# Variants of a minibinder against D-ribose pyranase

The starting design was a 91-residue minibinder directed at a bacterial D-ribose pyranase. All structures and binding effects described here were computed, and none was measured.

Target sequence: MKKIGVLNQGISEVIAGMGHKDQLVIGDCGLPIPQGIRRIDIALTPGVPGFLETLCVILQELEVESAVIANEMETVSPKMYEGVKELLGAVPIHRCSHEEFKEMNQKAVAVIRTGECTPYANIILNSGVNF

Starting binder sequence: GPEEARQRRIAFLRQDALYGTGDVNFLMRVYRRRDAAGEANPPATREYLSDFVEVLEDLRRQAAEYEELREYIERFERTIREVERLIEELS

Predicted structure:
């Protein structure tokens, strides 16, 4: 019987190849993706998939030691910010400006683009040690 | 070697050109949906559209270095003008 493959092969490949301190970005549909950075575009239509549901799935497969968000997530999109805190639990969340956030994305191994319509729904996940 | 690096750069720029124009259409649908729902945020929308202009301008400059990408220059210019018009409408 033929097995059904991984639904998103690109994400699976990236996570499997990530080492300690490598960064994975999950962003809304409008986040600019730096030139030369792997783009994993899963946006189907506005709002689908959502940012928080994508983050939840990724956290089940990636060991995360810390995260970075833009200050604007809390001030402009507070419900999104509360959802991020709930999913990350005790994982430290660092903050910076949206401009600084965009600059940091230049070092990511990949950017996952969601269909999220909420502005500033973007996060950098710093990979922890995985055995 | 140098030619392999050149071909890789052309391939990246070609891929980015395709995404750049598609992303504008998608973002406009997002804005319209949020506006219709009473959830528009013009300052945030202007910032995101301005980010697109910067990306497209950079891609246009880089594409101008390669004859293989000449067909994208006019496309970048048209898309930039469309986005700038939308930014002005949101002002």
């Amino acid at each position: 019987m033929k097995k059904i493959g991984v639904l998103n092969q690109g994400i699976s490949e990236v996570i499997a190849g990530m080492g300690h301190k490598d960064q994975l970005v999950i962003g809304d549909c409008g986040l600019p993706i730096p030139q030369g950075i792997r783009r994993i575009d899963i946006a189907l239509t506005p709002g689908v998939p959502g940012f928080l549901e994508t983050l939840c799935v990724i956290l089940q497969e990636l060991e995360v030691e810390s995260a970075v968000i833009a200050n604007e997530m809390e001030t402009v999109s507070p419900k999104m910010y509360e959802g991020v805190k709930e999913l990350l639990g005790a994982v430290p969340i660092h903050r910076c400006s949206h401009e600084e956030f965009k600059e940091m994305n230049q070092k990511a191994v990949a950017v996952i683009r969601t269909g999220e319509c909420t502005p500033y729904a973007n996060i950098i996940l710093n990979s922890g040690v995985n055995f | 070697g140098p030619e392999e690096a050149r071909q890789r750069r052309i391939a990246f720029l070609r891929q980015d050109a395709l995404y750049g124009t598609g992303d504008v259409n998608f973002l406009m649908r997002v804005y319209r949906r949020r506006d219709a729902a009473g959830e528009a945020n013009p300052p945030a929308t202007r910032e995101y559209l301005s980010d697109f202009v910067e990306v497209l301008e950079d891609l246009r400059r880089q594409a101008a270095e390669y004859e293989e990408l000449r067909e994208y220059i006019e496309r970048f210019e048209r898309t930039i003008r469309e986005v700038e018009r939308l930014i002005e409408e949101l002002s």

The binder lay on the target with two helices. On helix 1, Tyr19 rested against target Arg39, Asp23 formed salt bridges with target Arg39 and Arg113, and Phe26, Val30, Arg33 and Arg34 covered a patch around target Cys29, Pro46 and Cys117. On helix 2, Ala44, Glu47 and Tyr48 gathered around target Tyr120, while Asp51 paired with target Lys102 and Gln62 hydrogen-bonded to target Gln35.

Each mutant was built from, and compared with, the best design so far, called the reference.

## 1. Asp16Glu and Arg34Leu

On helix 1, Asp16 grazed target Gln35 and Arg34 leaned on target Cys117. With both swaps in the binder, predicted affinity fell. No reliable pose emerged, so the loss could not be traced to either the longer acid or the removed positive charge.

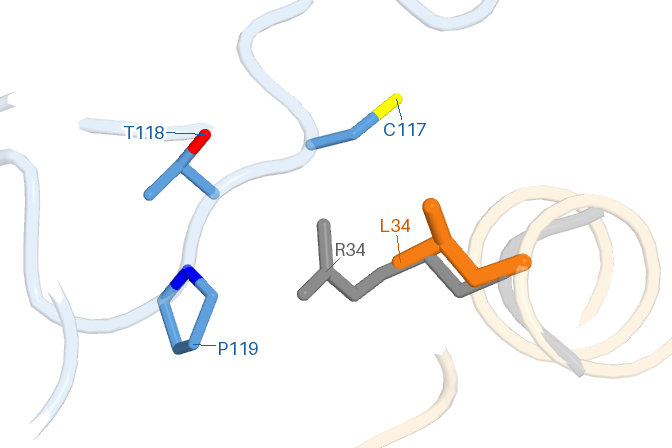
Arg34Leu beside target Cys117, Thr118 and Pro119, with the old side chain in gray, the new one in orange and target residues in blue. Here and below, any dashes link polar atoms that lie close in one sampled model; the description keeps to bonds found in a majority of the models.

## 2. Phe26Asn and Leu27Phe

Binder Phe26 nestled among target Cys29, Ala43, Thr45 and Pro46, while its neighbor Leu27 only brushed target Gly30. This form was predicted to perform far worse than the reference. Its placement was uncertain, but a small polar amide would probably cover that largely nonpolar patch poorly.

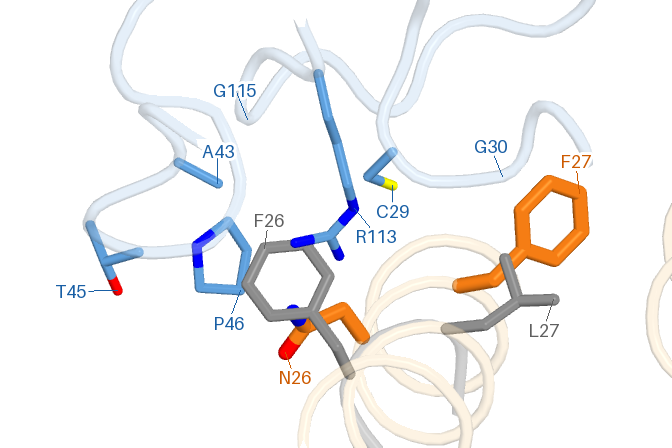
Phe26Asn and Leu27Phe near target Cys29, Gly30, Ala43, Thr45 and Pro46.

## 3. Asp16Ser and Phe26Trp

These swaps shortened the side chain near target Gln35 and enlarged the ring facing target Cys29 and Pro46. Computed binding was weaker than that of the reference. The new contacts could not be established. Tryptophan may have fitted the patch awkwardly, although the serine could also have contributed.

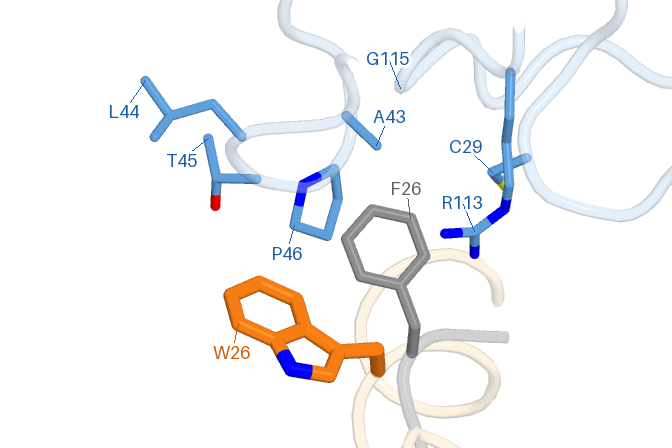
Phe26Trp laid onto the earlier design's pose, among target Cys29, Ala43, Leu44, Thr45 and Pro46.

## 4. Asp23Glu and Asp58Asn

Binder Asp23 bridged Arg39 and Arg113 on the target's strands, and Asp58 on helix 2 scarcely reached target Gln35. When the binder carried this pair, its expected affinity dropped, and no dependable pose was found. Glutamate kept the charge, so if position 23 was responsible, the extra methylene may have spoiled the salt-bridge geometry.

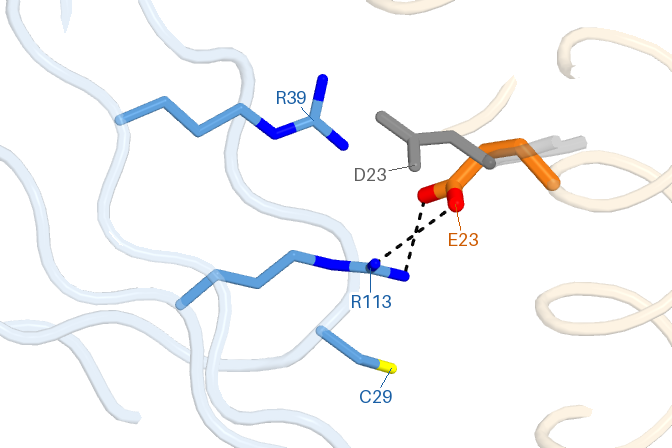
Asp23Glu with target Cys29, Arg39 and Arg113.

## 5. Arg29Asp and Arg34Ile

Of these two helix 1 arginines, Arg29 had no lasting target contact and Arg34 lay against target Cys117. The mutant performed worse than the reference in the prediction and could not be placed reliably. Aspartate and the beta-branched isoleucine both favor helices less than arginine does, which offered one possible reason.

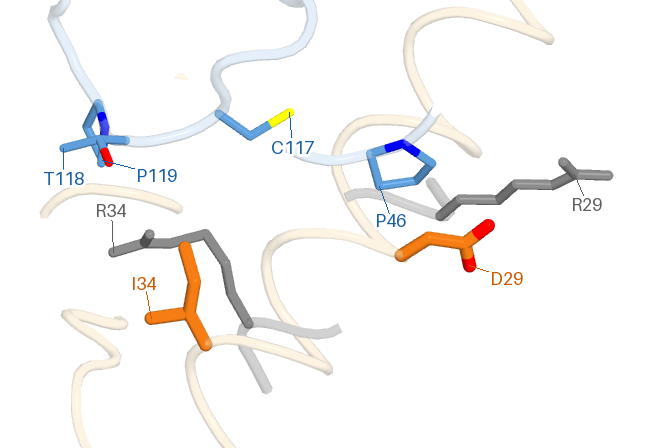
Arg34Ile and Arg29Asp with target Pro46, Cys117, Thr118 and Pro119.

## 6. Phe26Leu and Leu27Ser

Leucine replaced the ring that sat on target Cys29 and Pro46, and serine replaced the leucine near target Gly30. Modelled binding was far weaker than the reference's, with no trustworthy pose. Both swaps removed hydrophobic bulk from helix 1, plausibly leaving the patch underfilled.

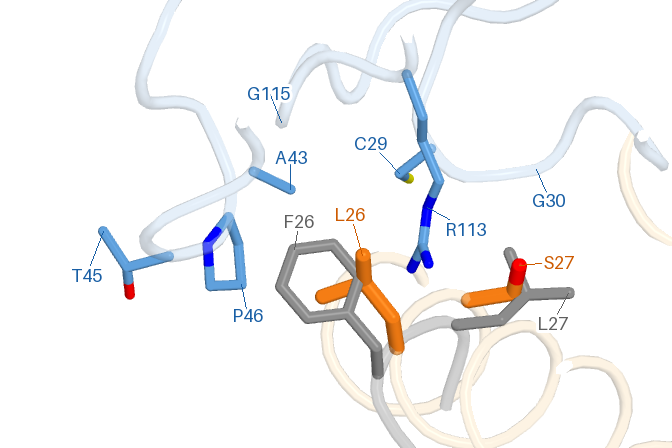
Phe26Leu and Leu27Ser facing target Cys29, Gly30, Ala43 and Pro46.

## 7. Phe26Arg and Glu47Gly

Binder Phe26 covered the target's Cys29 patch. Glu47 on helix 2 touched and hydrogen-bonded to target Tyr120, close to the like charge of target Glu99. With these swaps, predicted affinity declined and the binding mode was unresolved. Likely costs included a charge in a nonpolar site, a lost hydrogen bond and a flexible glycine within a helix.

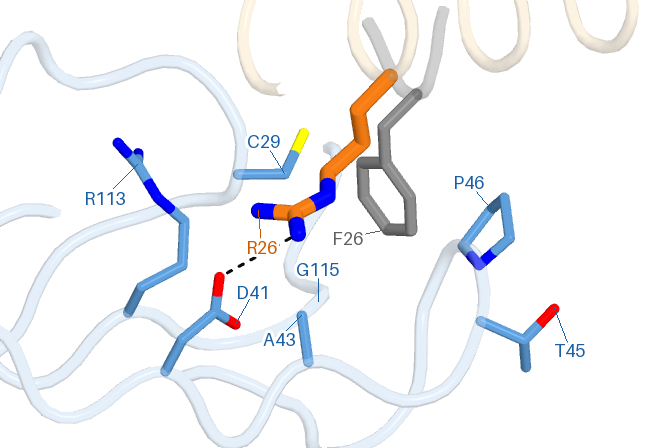
Phe26Arg amid target Cys29, Asp41, Ala43, Pro46 and Arg113.

## 8. Asp23Ala and Phe52Met

Binder Asp23 paired with target Arg39 and Arg113, whereas Phe52 on helix 2 made only glancing contact with target Gly30. This form was computed to fare far worse than the reference. No firm pose was obtained. Alanine cannot form salt bridges, which made it the likelier culprit, though losing the ring might also have disturbed the binder's own packing.

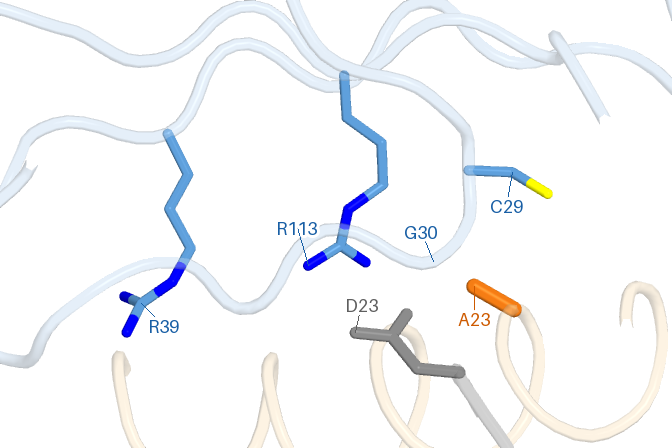
Asp23Ala opposite target Arg39 and Arg113, with target Cys29 and Gly30.

## 9. Tyr19Val and Phe26Leu

Two aromatic residues of helix 1 became aliphatic: Tyr19, which lay on target Arg39, and Phe26, in the target's Cys29 patch. Predicted binding was much weaker than that of the reference, and the contacts were undetermined. The smaller side chains presumably could not replace the broad faces of the rings.

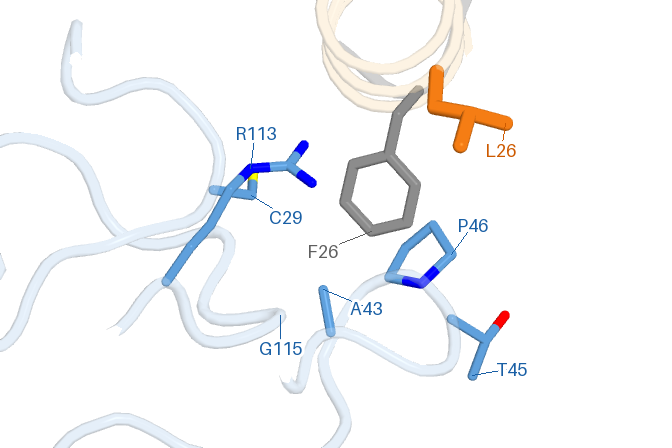
Phe26Leu superimposed on the earlier design's pose, with target Cys29, Ala43, Thr45 and Pro46.

## 10. Val30Ala and Arg34Leu

Binder Val30 touched target Cys29, Pro46 and Cys117, and Arg34, one helical turn along, shared the last of these. With both swaps present, predicted affinity rose sharply, and this mutant became the reference.

Ala30 and Leu34 each contacted target Cys117, and binder Phe26 now also reached target Gly115. The smaller, helix-favoring alanine may have let helix 1 settle closer, with leucine offering the cysteine a nonpolar partner. Arg34Leu had also been part of losing mutant 1, so it did not guarantee a gain, but neither swap was tested alone.

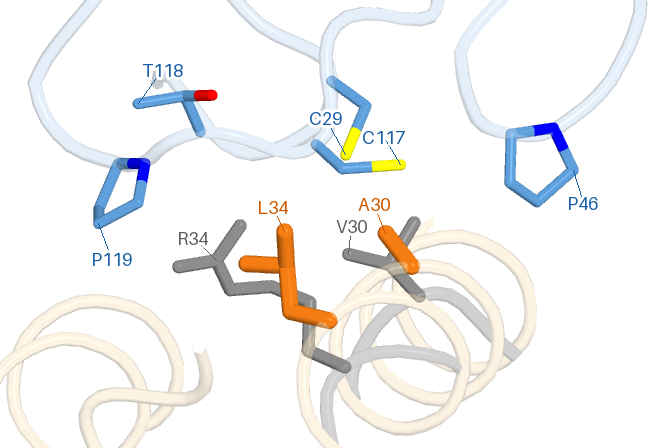
Val30Ala and Arg34Leu against target Cys29, Pro46 and Cys117.

## 11. Phe26Met and Asp51Ser

In the new reference, binder Phe26 spanned target Cys29, Ala43, Thr45, Pro46 and Gly115. Binder Asp51 touched target Pro32, hydrogen-bonded to target His98 and formed a salt bridge with target Lys102. The mutant was predicted to do far worse than the reference and had no settled pose. Methionine lacks the ring's rigid shape and serine lacks the charge, so both helices may have lost their grip.

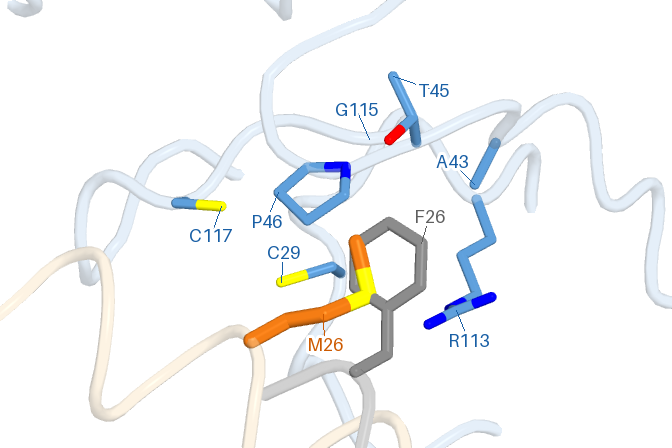
Phe26Met with target Cys29, Ala43, Pro46, Gly115 and Cys117.

## 12. Phe26Gln and Tyr48Gln

Glutamine replaced both the ring in the target's Cys29 patch and Tyr48 on helix 2. That tyrosine lay against target Asp28, Gly30, His98 and Tyr120, and hydrogen-bonded to target Asp28, Asn122 and the backbone of Tyr120. Computed binding was far weaker than the reference's. No convincing pose resulted, but a flexible amide seemed unlikely to reproduce the packing of either ring.

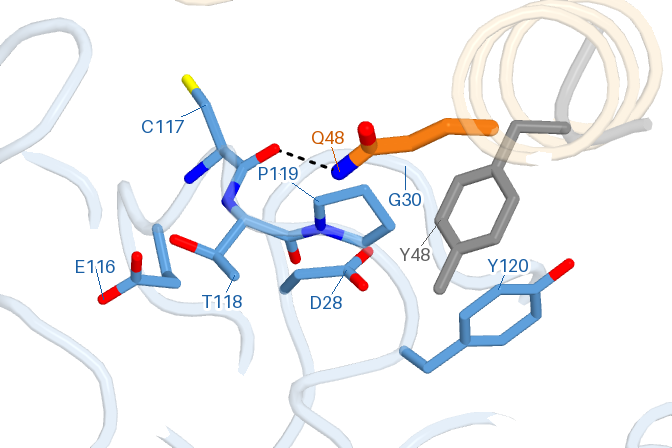
Tyr48Gln near target Asp28, Gly30, Pro119 and Tyr120.

## 13. Phe26Leu and Tyr48Trp

Here the side chain on target Cys29 and Pro46 shrank, while the one between target Asp28 and Tyr120 grew. Carrying both, the binder lost much of its expected affinity and could not be positioned with confidence. Phe26Leu had now accompanied a large loss with three different partners, which cast suspicion on it. Tryptophan, bulkier and without a hydroxyl, may have added to the cost.

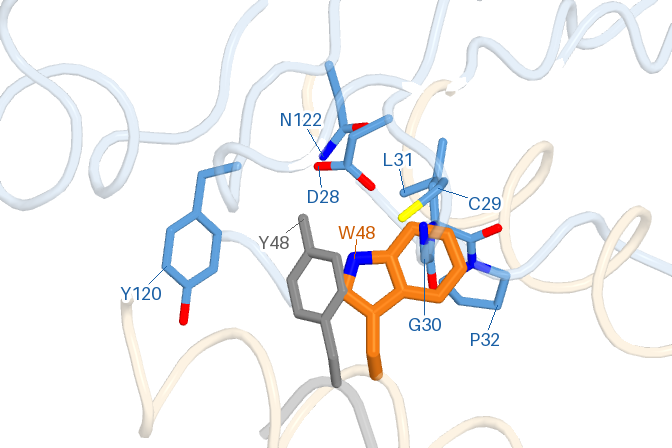
Tyr48Trp laid onto the earlier design's pose, with target Asp28, Gly30, Tyr120 and Asn122.

## 14. Val53Ala and Gln62His

On helix 2, Val53 had no consistent target contact and Gln62 hydrogen-bonded to target Gln35. This form was predicted to perform far better than the reference and replaced it, with Val30Ala and Arg34Leu retained.

Neither new residue touched the target steadily. Target Gln35 instead gained packing and a hydrogen bond from binder Asp16, and binder Glu54 came near the like charge of target Glu99. These shifts did not readily explain so large a gain. Alanine may have stabilized helix 2, but the two swaps were not separated.

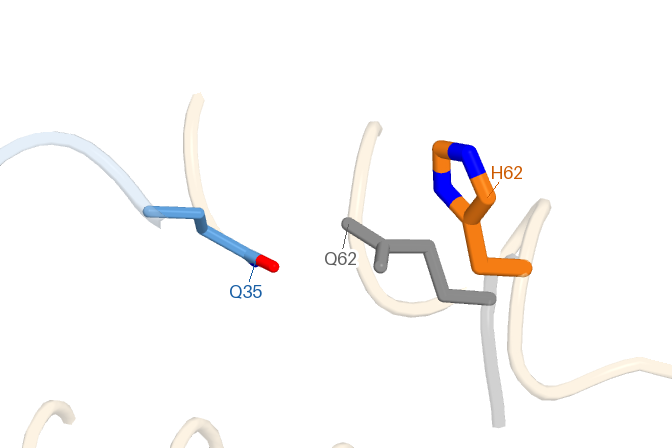
Gln62His with target Gln35.

## 15. Asp16Leu and Arg33Val

On helix 1, Asp16 now hydrogen-bonded to target Gln35, and Arg33 lay on target Pro46 while hydrogen-bonding to its backbone. Modelled binding of the mutant was far weaker than that of the reference, and its pose was unclear. Neither nonpolar side chain could supply those hydrogen bonds, which probably loosened both ends of the helix's contact surface.

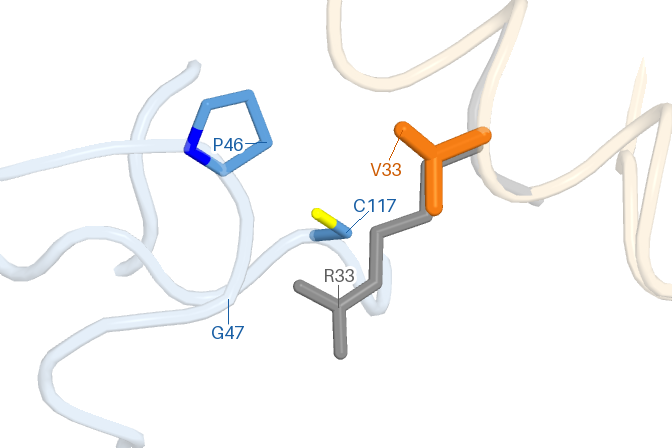
Arg33Val overlaid on the earlier design's pose, beside target Pro46, Gly47 and Cys117.

## 16. Tyr48His and Phe52Tyr

Binder Tyr48 held its hydrogen bonds to target Asp28, Asn122 and the Tyr120 backbone, and binder Phe52 rested on target Gly30. With these swaps, predicted affinity fell, and the reference was kept.

His48 retained only a contact with target Gly30. Tyr52 touched target Gly30 and Pro32, and binder Val55 also reached that proline. The added packing apparently did not repay the loss of the tyrosine's hydrogen-bond network, which the shorter histidine may have been unable to reach.

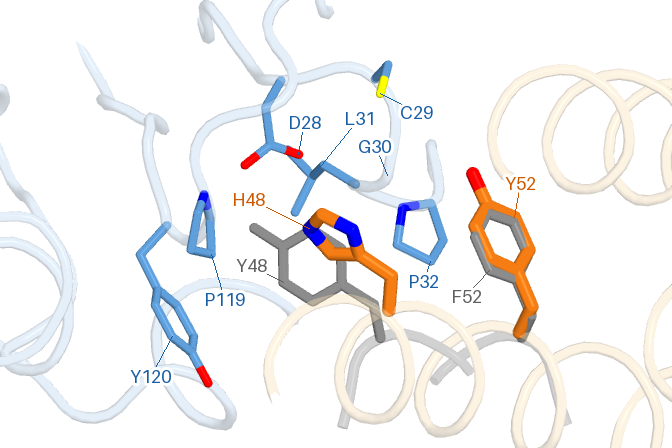
Tyr48His and Phe52Tyr with target Asp28, Gly30, Pro32 and Tyr120.

## The final design

The best design was mutant 14, which carried Val30Ala, Arg34Leu, Val53Ala and Gln62His. It was predicted to bind far better than the start, and its interface was modelled with confidence.

Final binder sequence: GPEEARQRRIAFLRQDALYGTGDVNFLMRAYRRLDAAGEANPPATREYLSDFAEVLEDLRRHAAEYEELREYIERFERTIREVERLIEELS

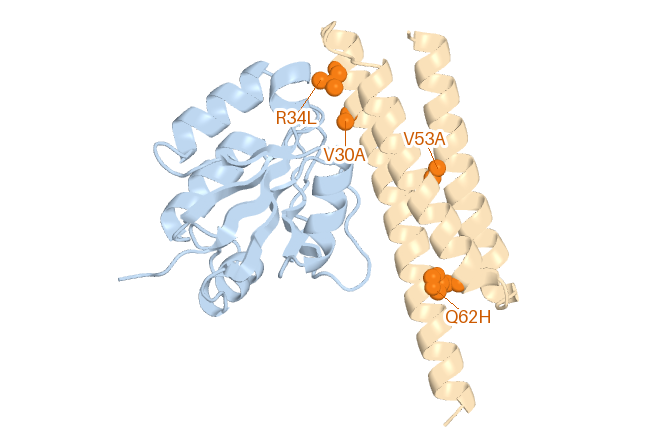
The whole final complex, with the target in pale blue, the binder in pale orange and side chains that differ from the start as orange spheres.

## What this target wants from a binder

Because every mutant carried two swaps, preferences at single positions remained inferences. The predictions favored two aromatic anchors on the binder: phenylalanine at 26 for the patch around target Cys29 and Pro46, and tyrosine at 48 for packing and hydrogen bonds among target Asp28, Tyr120 and Asn122. They also favored aspartate at 23 for target Arg39 and Arg113, and at 51 for target Lys102 and His98.

Around this core, the preferred binder kept Asp16, Arg33 and Glu47 as hydrogen-bond partners and the Tyr19 ring on target Arg39. It paired a small Ala30 with a nonpolar Leu34 over target Cys117, and carried Ala53 with His62, whose benefit appeared indirect.

The predictions argued against replacing either anchor, even with another aromatic residue, against lengthening or neutralizing binder Asp23, and against trading the hydrogen bonds at binder positions 16 and 33 for hydrophobic side chains.